# Antibody variants against large ribosomal subunit protein eL14

Target, large ribosomal subunit protein eL14: MVFERFVEIGRVAFVAVGKNRGTLCAIVDVIDQKRALVDGPCTGFPRQQIRLKKLHLTSFKIRIPHSARTGTVRKAWEKAEVEKKWRATTWAKKLAAKKRKANMTDFDRYKLMRAKQKRTRIINTEVNKLKKAKKEAAAAK

Starting antibody Fv, with each chain numbered sequentially: VH: QVQLVQSGAEVKKPGASVKVSCKAFGYTSTISRVHWVRQAPGQGLEWVGWIFINSGWTNYAQKFQGRVTMTRDTSISTAYMELSRLRSDDTAVYYCARIDFIGDATLIWGQGTMVTVSS VL: DIQMTQSPSSVSASVGDRVTIACRASESEFDFANWYQQRPGKAPQLLIYATDELASGVPSRFSGSGSGTDFTLTINSLQPEDFATYYCQQDYNGPWTFGGGTKLEIK

Structure prediction before any mutation:
Amino acid sequence: MVFERFVEIGRVAFVAVGKNRGTLCAIVDVIDQKRALVDGPCTGFPRQQIRLKKLHLTSFKIRIPHSARTGTVRKAWEKAEVEKKWRATTWAKKLAAKKRKANMTDFDRYKLMRAKQKRTRIINTEVNKLKKAKKEAAAAK
Amino acid sequence: QVQLVQSGAEVKKPGASVKVSCKAFGYTSTISRVHWVRQAPGQGLEWVGWIFINSGWTNYAQKFQGRVTMTRDTSISTAYMELSRLRSDDTAVYYCARIDFIGDATLIWGQGTMVTVSS
Amino acid sequence: DIQMTQSPSSVSASVGDRVTIACRASESEFDFANWYQQRPGKAPQLLIYATDELASGVPSRFSGSGSGTDFTLTINSLQPEDFATYYCQQDYNGPWTFGGGTKLEIK
């Protein structure tokens, strides 16, 4: 389970906090017990140091040498098809759905509410027409 | 342009210590690692260890554990390697090599420091 | 404990020749290798990064290849300035490990 995800060279990690929250990066070096050097050229995350507690480890790894240059990271990321595999995960799908829901505006919610009300009124009008026709048919005998 | 300039040649007696410096000129960051590599006359390259400039974290080759100390002074952009209890087979050119991690990792070598251990 | 076995230990060749230098790592877990050129009396200089990427300013007659445990450096159309000793190296997770070197002598 979580014991299969270790801090190591090439580990793909999710940035959990800060202005780049929600992006993926690769661990390219370990600076000390608390800090790693990370790089995410394919996700727009610039190479920088980061505290390990700000990362959530994924199950994905890329094959890179120790302290790999950014171009090498890009090639390995693309070869490993990290973006395709990430989008297929339940984790990524839940994050995408949550982001879409959060982007709804109050006006968009109002518009959706009005559309549901109109649909309900249309349904109720048709039901009432059928009830009226059934009642009239029964009275004719 | 970054350059690494090492301290001058040293002649030492067996049992003494030597401290070699490696000063960086030009733009550098503390997110960098300095490796030390030595080369005995007519021989190949031998890794001694590294120091990460930001943290001061070190990693020494097993052969040198207990005899080598690597330090740095970030205020003057200088890394140091000190080797103690010198033996004649420590005679070598000692190189520093610096990797800066901001942007693309760029590897730069110092000019080397000859350390001669003789009676 | 990665060990790098480099062959040949020396080679003598003429200007214009193609020279191939081989390097074998003891473990396949780290399947990248760097190559360095060292001219007499000078510090080593990076020639090939990560098996096949030329370092800045390195002529295109140099190339690298390999995977797993087997790596090669190839010099196409040897030039007089290529007289030097060449070293392979791995740098994963700890010590740098160098091959024993190949001295290239130009006839």

All structures and binding effects described here were computed rather than measured.

## Round 1: isoleucine in place of heavy-chain Arg33

Predicted binding with isoleucine in place of heavy-chain Arg33 trailed far behind that of the starting design. In CDR-H1, the arginine had formed a salt bridge with target Asp29 and a hydrogen bond to target His66. Isoleucine's hydrocarbon side chain can supply neither, which probably explained the loss, although the variant could not be placed reliably on the target.

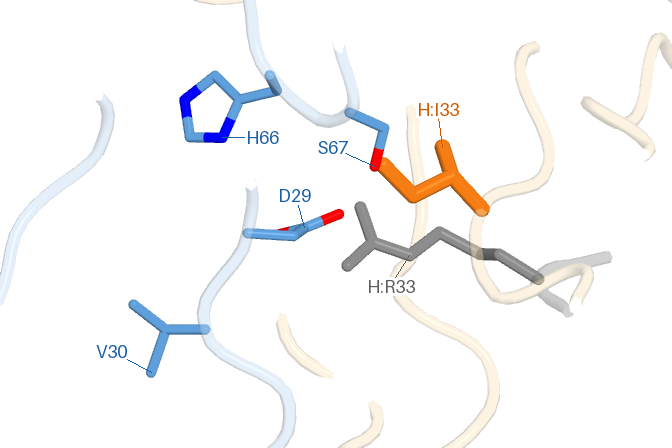
Isoleucine (orange) in place of heavy-chain Arg33 (gray), with target Asp29, Val30, His66 and Ser67 in blue. These views use one predicted model apiece and draw its polar contacts as dashes; the text counts only contacts that most of the models share.

## Round 2: tryptophan in place of light-chain Glu53

With tryptophan in place of light-chain Glu53, the antibody was predicted to bind worse than the starting design. This CDR-L2 glutamate had hydrogen-bonded to target Thr72 and paired with target Lys75. No dependable bound structure emerged, but a bulky, neutral ring would forfeit the charge pairing.

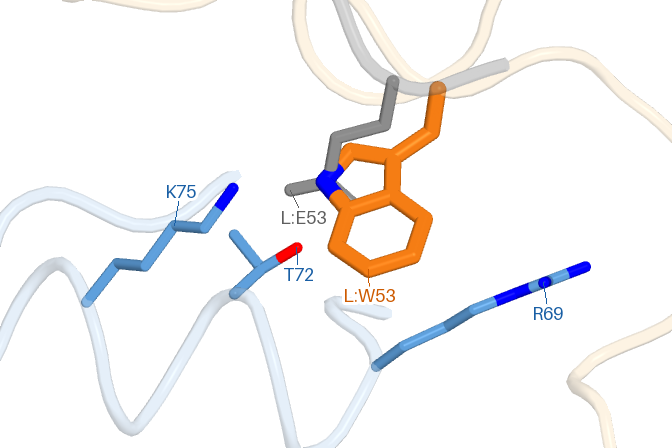
Tryptophan in place of light-chain Glu53, with target Arg69, Thr72 and Lys75.

## Round 3: threonine in place of light-chain Glu53

Introduced into the starting design, threonine in place of light-chain Glu53 produced a large predicted loss in binding. Its position on the target was uncertain. Threonine is small and can hydrogen-bond, so the result pointed toward lost charge or reach to target Lys75, rather than excess bulk.

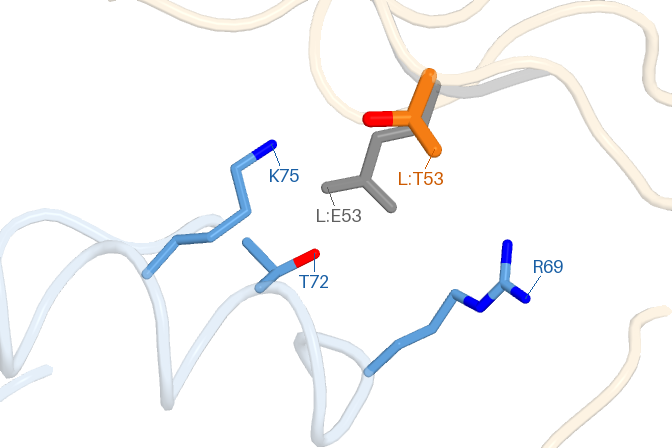
Threonine in place of light-chain Glu53, overlaid on the earlier design's pose, with target Arg69, Thr72 and Lys75.

## Round 4: lysine in place of heavy-chain Arg33

Modelled binding with lysine in place of heavy-chain Arg33 surpassed that of the starting design. Lysine kept the salt bridge to target Asp29 and the hydrogen bond to His66, and added one to Ser67. Heavy-chain Phe52 also settled against target Asp29, and heavy-chain Asn54 hydrogen-bonded to target Gln49. A slimmer positive side chain may have fitted better. This became the best design so far.

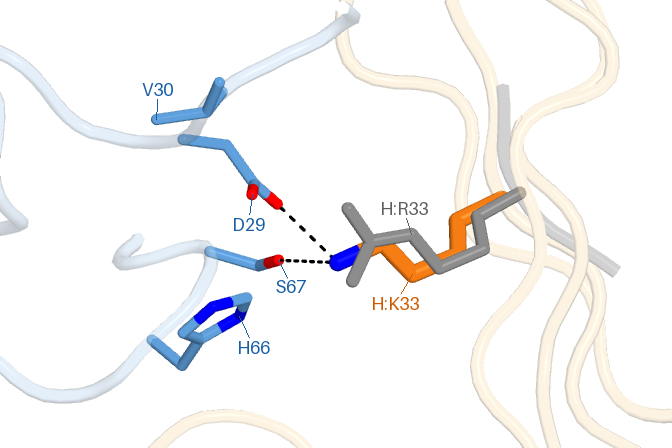
Lysine in place of heavy-chain Arg33, with target Asp29, Val30, His66 and Ser67.

## Round 5: glutamine in place of light-chain Glu53

With glutamine in place of light-chain Glu53, the antibody was expected to bind far worse than the best design so far. No trustworthy complex was obtained. Glutamine has glutamate's length and can hydrogen-bond, but is neutral, which suggested that the charge facing target Lys75 mattered more than reach.

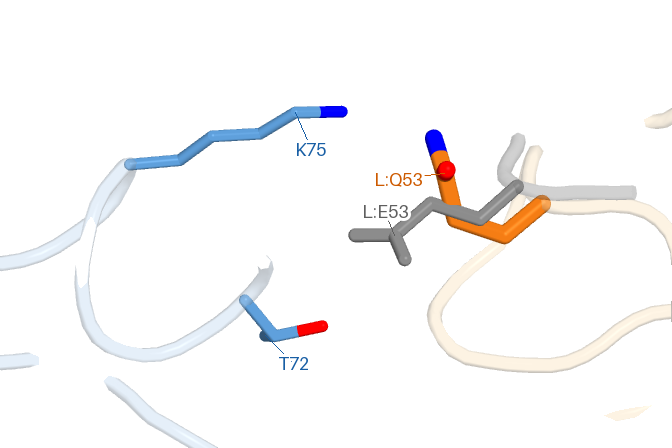
Glutamine in place of light-chain Glu53, with target Thr72 and Lys75.

## Round 6: tyrosine in place of light-chain Glu53

Tyrosine in place of light-chain Glu53 lowered the predicted binding of the best design so far. The bound arrangement was again unclear, but a neutral hydroxyl presumably could not replace the carboxylate beside target Lys75. The contacts did not explain why both aromatics cost less than threonine or glutamine. Glu53 stayed.

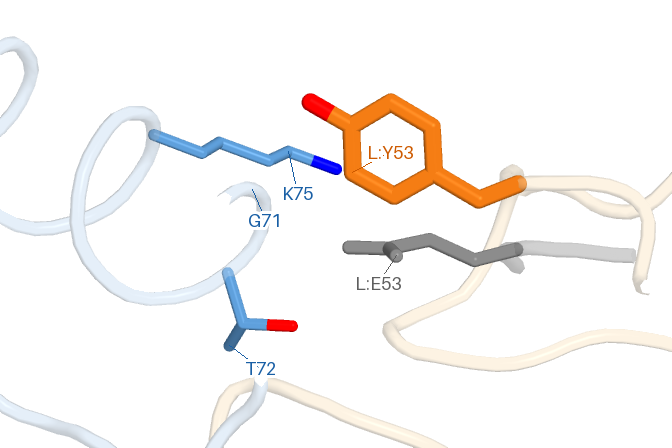
Tyrosine in place of light-chain Glu53, with target Gly71, Thr72 and Lys75.

## Round 7: glutamate in place of light-chain Ala55

Computed binding with glutamate in place of light-chain Ala55 exceeded that of the best design so far. The CDR-L2 alanine had made no lasting target contact, whereas the longer, acidic glutamate formed a salt bridge with target Arg69. That apparently outweighed losing the hydrogen bond from light-chain framework residue Tyr49 to the same arginine's backbone. The change was kept.

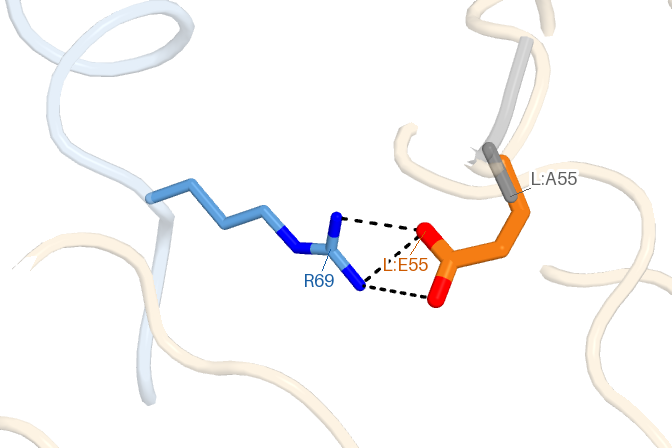
Glutamate in place of light-chain Ala55, with target Arg69.

## Round 8: isoleucine in place of light-chain Asp31

Given isoleucine in place of light-chain Asp31, the best design so far was predicted to bind better. In CDR-L1, a salt bridge with target Arg63 gave way to a glancing contact, and light-chain Glu29 lost its backbone hydrogen bond to that arginine. However, light-chain Tyr49 regained its bond to the target Arg69 backbone, and light-chain Glu53 gained one to target Thr72. These may have compensated, though the contacts did not clearly explain the gain. The isoleucine was carried forward.

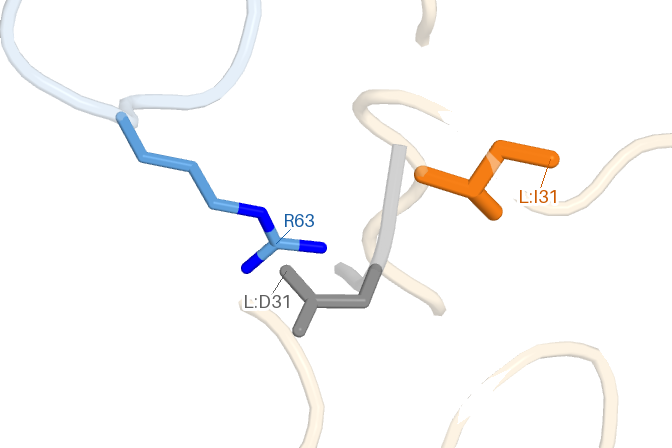
Isoleucine in place of light-chain Asp31, with target Arg63.

## Round 9: asparagine in place of heavy-chain Phe101

Introduced into the best design so far, asparagine in place of heavy-chain Phe101 left predicted binding about the same. The CDR-H3 ring had rested against target Leu37 and Ser67. Asparagine still touched Leu37 and hydrogen-bonded to Ser67 and, through its backbone, to target Arg47. The two light-chain hydrogen bonds gained in round 8 disappeared, perhaps cancelling the benefit. Phe101 stayed.

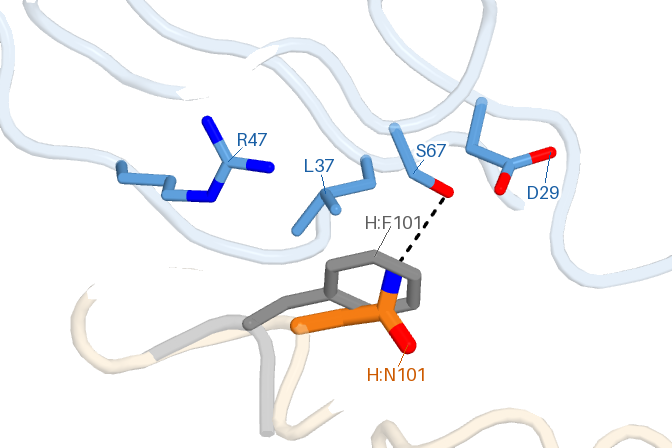
Asparagine in place of heavy-chain Phe101, with target Asp29, Leu37, Arg47 and Ser67.

## Round 10: serine in place of heavy-chain Ala105

Predicted binding with serine in place of heavy-chain Ala105 resembled that of the best design so far. The CDR-H3 alanine had only grazed target Arg69. Serine lay more fully against it but added no hydrogen bond, so its hydroxyl seemed to contribute little. Alanine was retained.

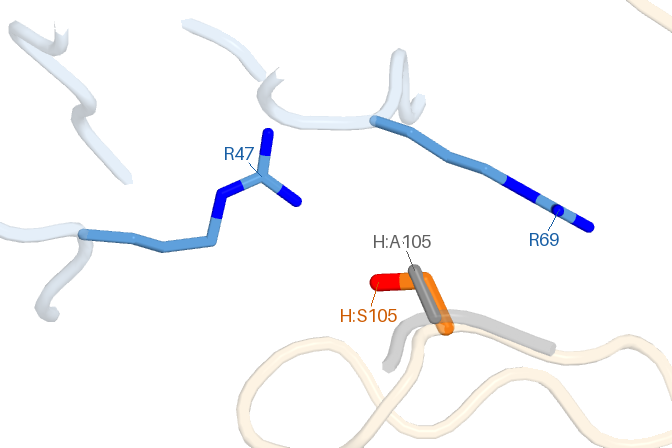
Serine in place of heavy-chain Ala105, with target Arg47 and Arg69.

## Round 11: phenylalanine in place of heavy-chain Asn54

With phenylalanine in place of heavy-chain Asn54, the antibody was expected to bind worse than the best design so far. This CDR-H2 position traded a hydrogen bond to target Gln49 for packing against target Ile31 and Arg35. Heavy-chain Ala105 gained contacts with target Arg69, but light-chain Tyr49 and Glu53 lost their hydrogen bonds. The new contacts apparently did not repay the polar losses, and the change was dropped.

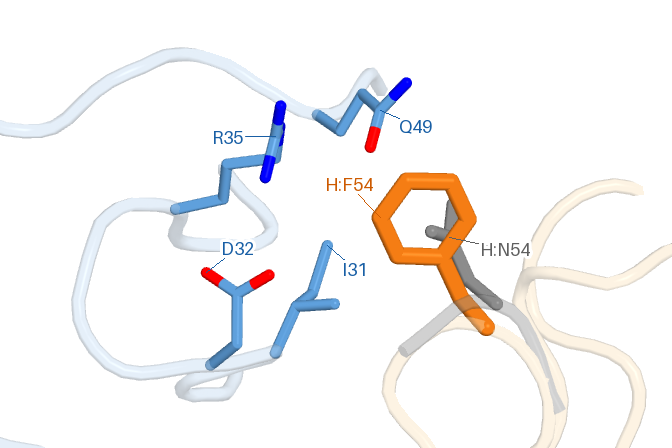
Phenylalanine in place of heavy-chain Asn54, with target Ile31, Asp32, Arg35 and Gln49.

## Round 12: proline in place of heavy-chain Gly103

Added to the best design so far, proline in place of heavy-chain Gly103 produced a predicted gain in binding. Glycine had made no stable target contact, and proline merely brushed target Arg47 and Thr70. Its neighbour, heavy-chain Asp104, gained three target contacts: a salt bridge with Arg47, packing against Arg69 and a hydrogen bond to the Thr70 backbone. Proline restricts backbone motion and may have held CDR-H3 in a shape that presented this aspartate. The change was kept.

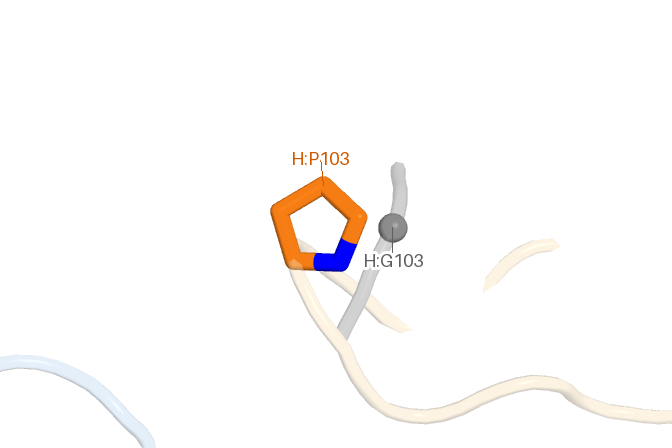
Proline in place of heavy-chain Gly103, with no target residue near enough to draw.

## Round 13: asparagine in place of heavy-chain Lys33

Modelled binding with asparagine in place of heavy-chain Lys33 fell far short of that of the best design so far. Lysine had paired with target Asp29, and the variant had no reliable placement. Both polar and nonpolar neutral residues had now fared badly here, implying a need for positive charge. Lysine stayed.

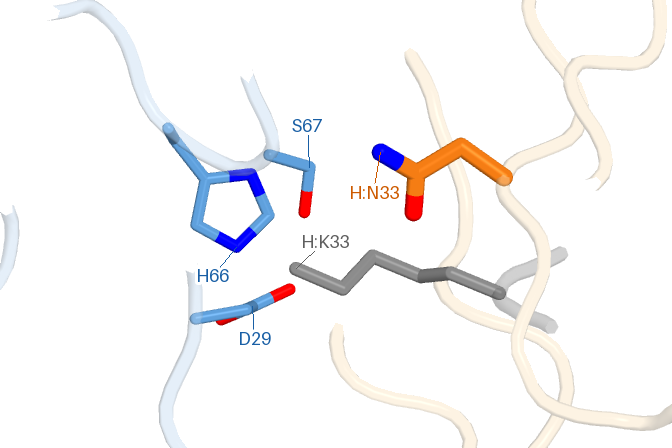
Asparagine in place of heavy-chain Lys33, with target Asp29, His66 and Ser67.

## Round 14: phenylalanine in place of heavy-chain Ser55

With phenylalanine in place of heavy-chain Ser55, the antibody was predicted to bind far worse than the best design so far. The CDR-H2 serine had nestled against target Ile31 and Asp32, hydrogen-bonding to the Ile31 backbone. The ring touched target Ile31 and Arg35 but lacked that bond, and heavy-chain Asn54 lost its contacts with target Ile31 and Gln49. The added bulk probably disturbed a close fit.

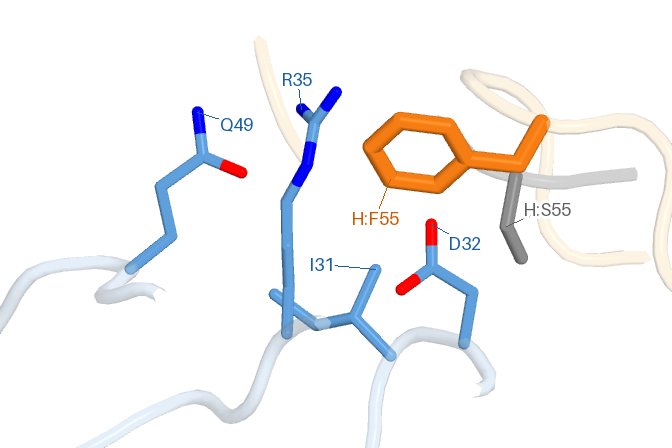
Phenylalanine in place of heavy-chain Ser55, with target Ile31, Asp32, Arg35 and Gln49.

## Round 15: arginine in place of heavy-chain Ser55

Arginine in place of heavy-chain Ser55 sharply reduced the computed binding of the best design so far. No convincing bound structure emerged, even with target Asp32 as a possible charge partner. Like phenylalanine, arginine was probably too large to approach the target backbone as serine had. Serine remained.

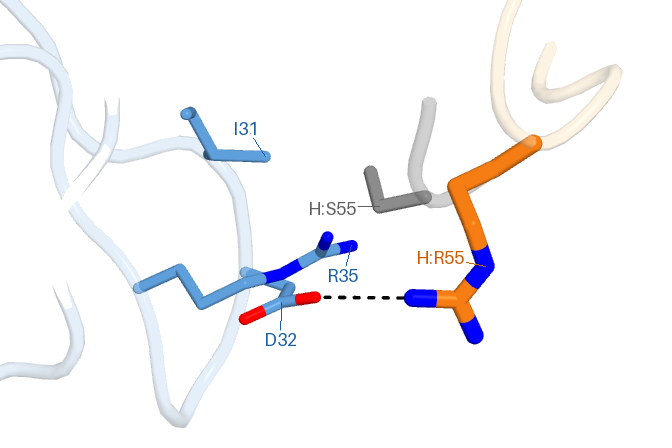
Arginine in place of heavy-chain Ser55, with target Ile31, Asp32 and Arg35.

## Round 16: aspartate in place of light-chain Glu53

Predicted binding with aspartate in place of light-chain Glu53 roughly matched that of the best design so far. The shorter acid kept the salt bridge with target Lys75, although light-chain Asp52 lost its own bridge to that lysine and heavy-chain Asn54 stopped packing against target Ile31. This supported negative charge as the main requirement. Glutamate was retained.

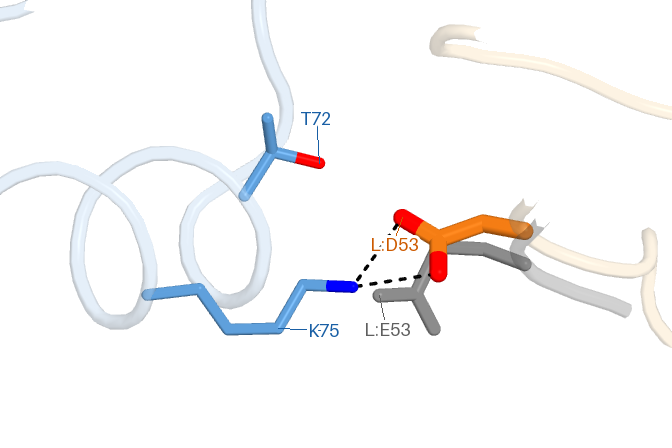
Aspartate in place of light-chain Glu53, with target Thr72 and Lys75.

## The resulting design and what the predictions favor

The best design overall came from round 12: VH: QVQLVQSGAEVKKPGASVKVSCKAFGYTSTISKVHWVRQAPGQGLEWVGWIFINSGWTNYAQKFQGRVTMTRDTSISTAYMELSRLRSDDTAVYYCARIDFIPDATLIWGQGTMVTVSS VL: DIQMTQSPSSVSASVGDRVTIACRASESEFIFANWYQQRPGKAPQLLIYATDELESGVPSRFSGSGSGTDFTLTINSLQPEDFATYYCQQDYNGPWTFGGGTKLEIK

It carried heavy-chain Lys33 and Pro103 with light-chain Ile31 and Glu55. It was predicted to bind far better than the starting design, with moderate confidence in the modelled interface.

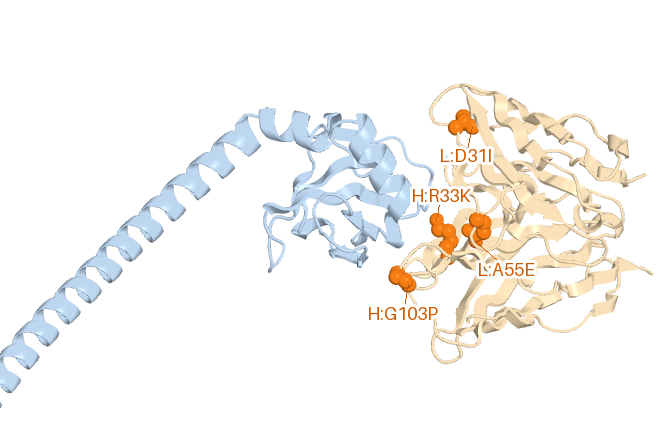
The final complex, with the target pale blue, the antibody pale orange and side chains that differ from the start as orange spheres.

The predictions favored matched charges: a positive residue at heavy-chain 33, preferably lysine, facing target Asp29; either acid at light-chain 53 facing target Lys75; and glutamate at light-chain 55 facing target Arg69. Not every salt bridge was worth keeping, since isoleucine outperformed aspartate at light-chain 31.

In the heavy chain, they also favored small, polar Asn54 and Ser55 beside target Gln49 and Ile31, and Pro103, which appeared to position Asp104 against target Arg47. Heavy-chain Phe52 and Trp57 and light-chain Phe32 supplied aromatic packing but were never varied. Heavy-chain 101 tolerated asparagine, and 105 tolerated serine.

The predictions argued against neutral residues at heavy-chain 33 or light-chain 53, and against bulky side chains at heavy-chain 54 and especially 55.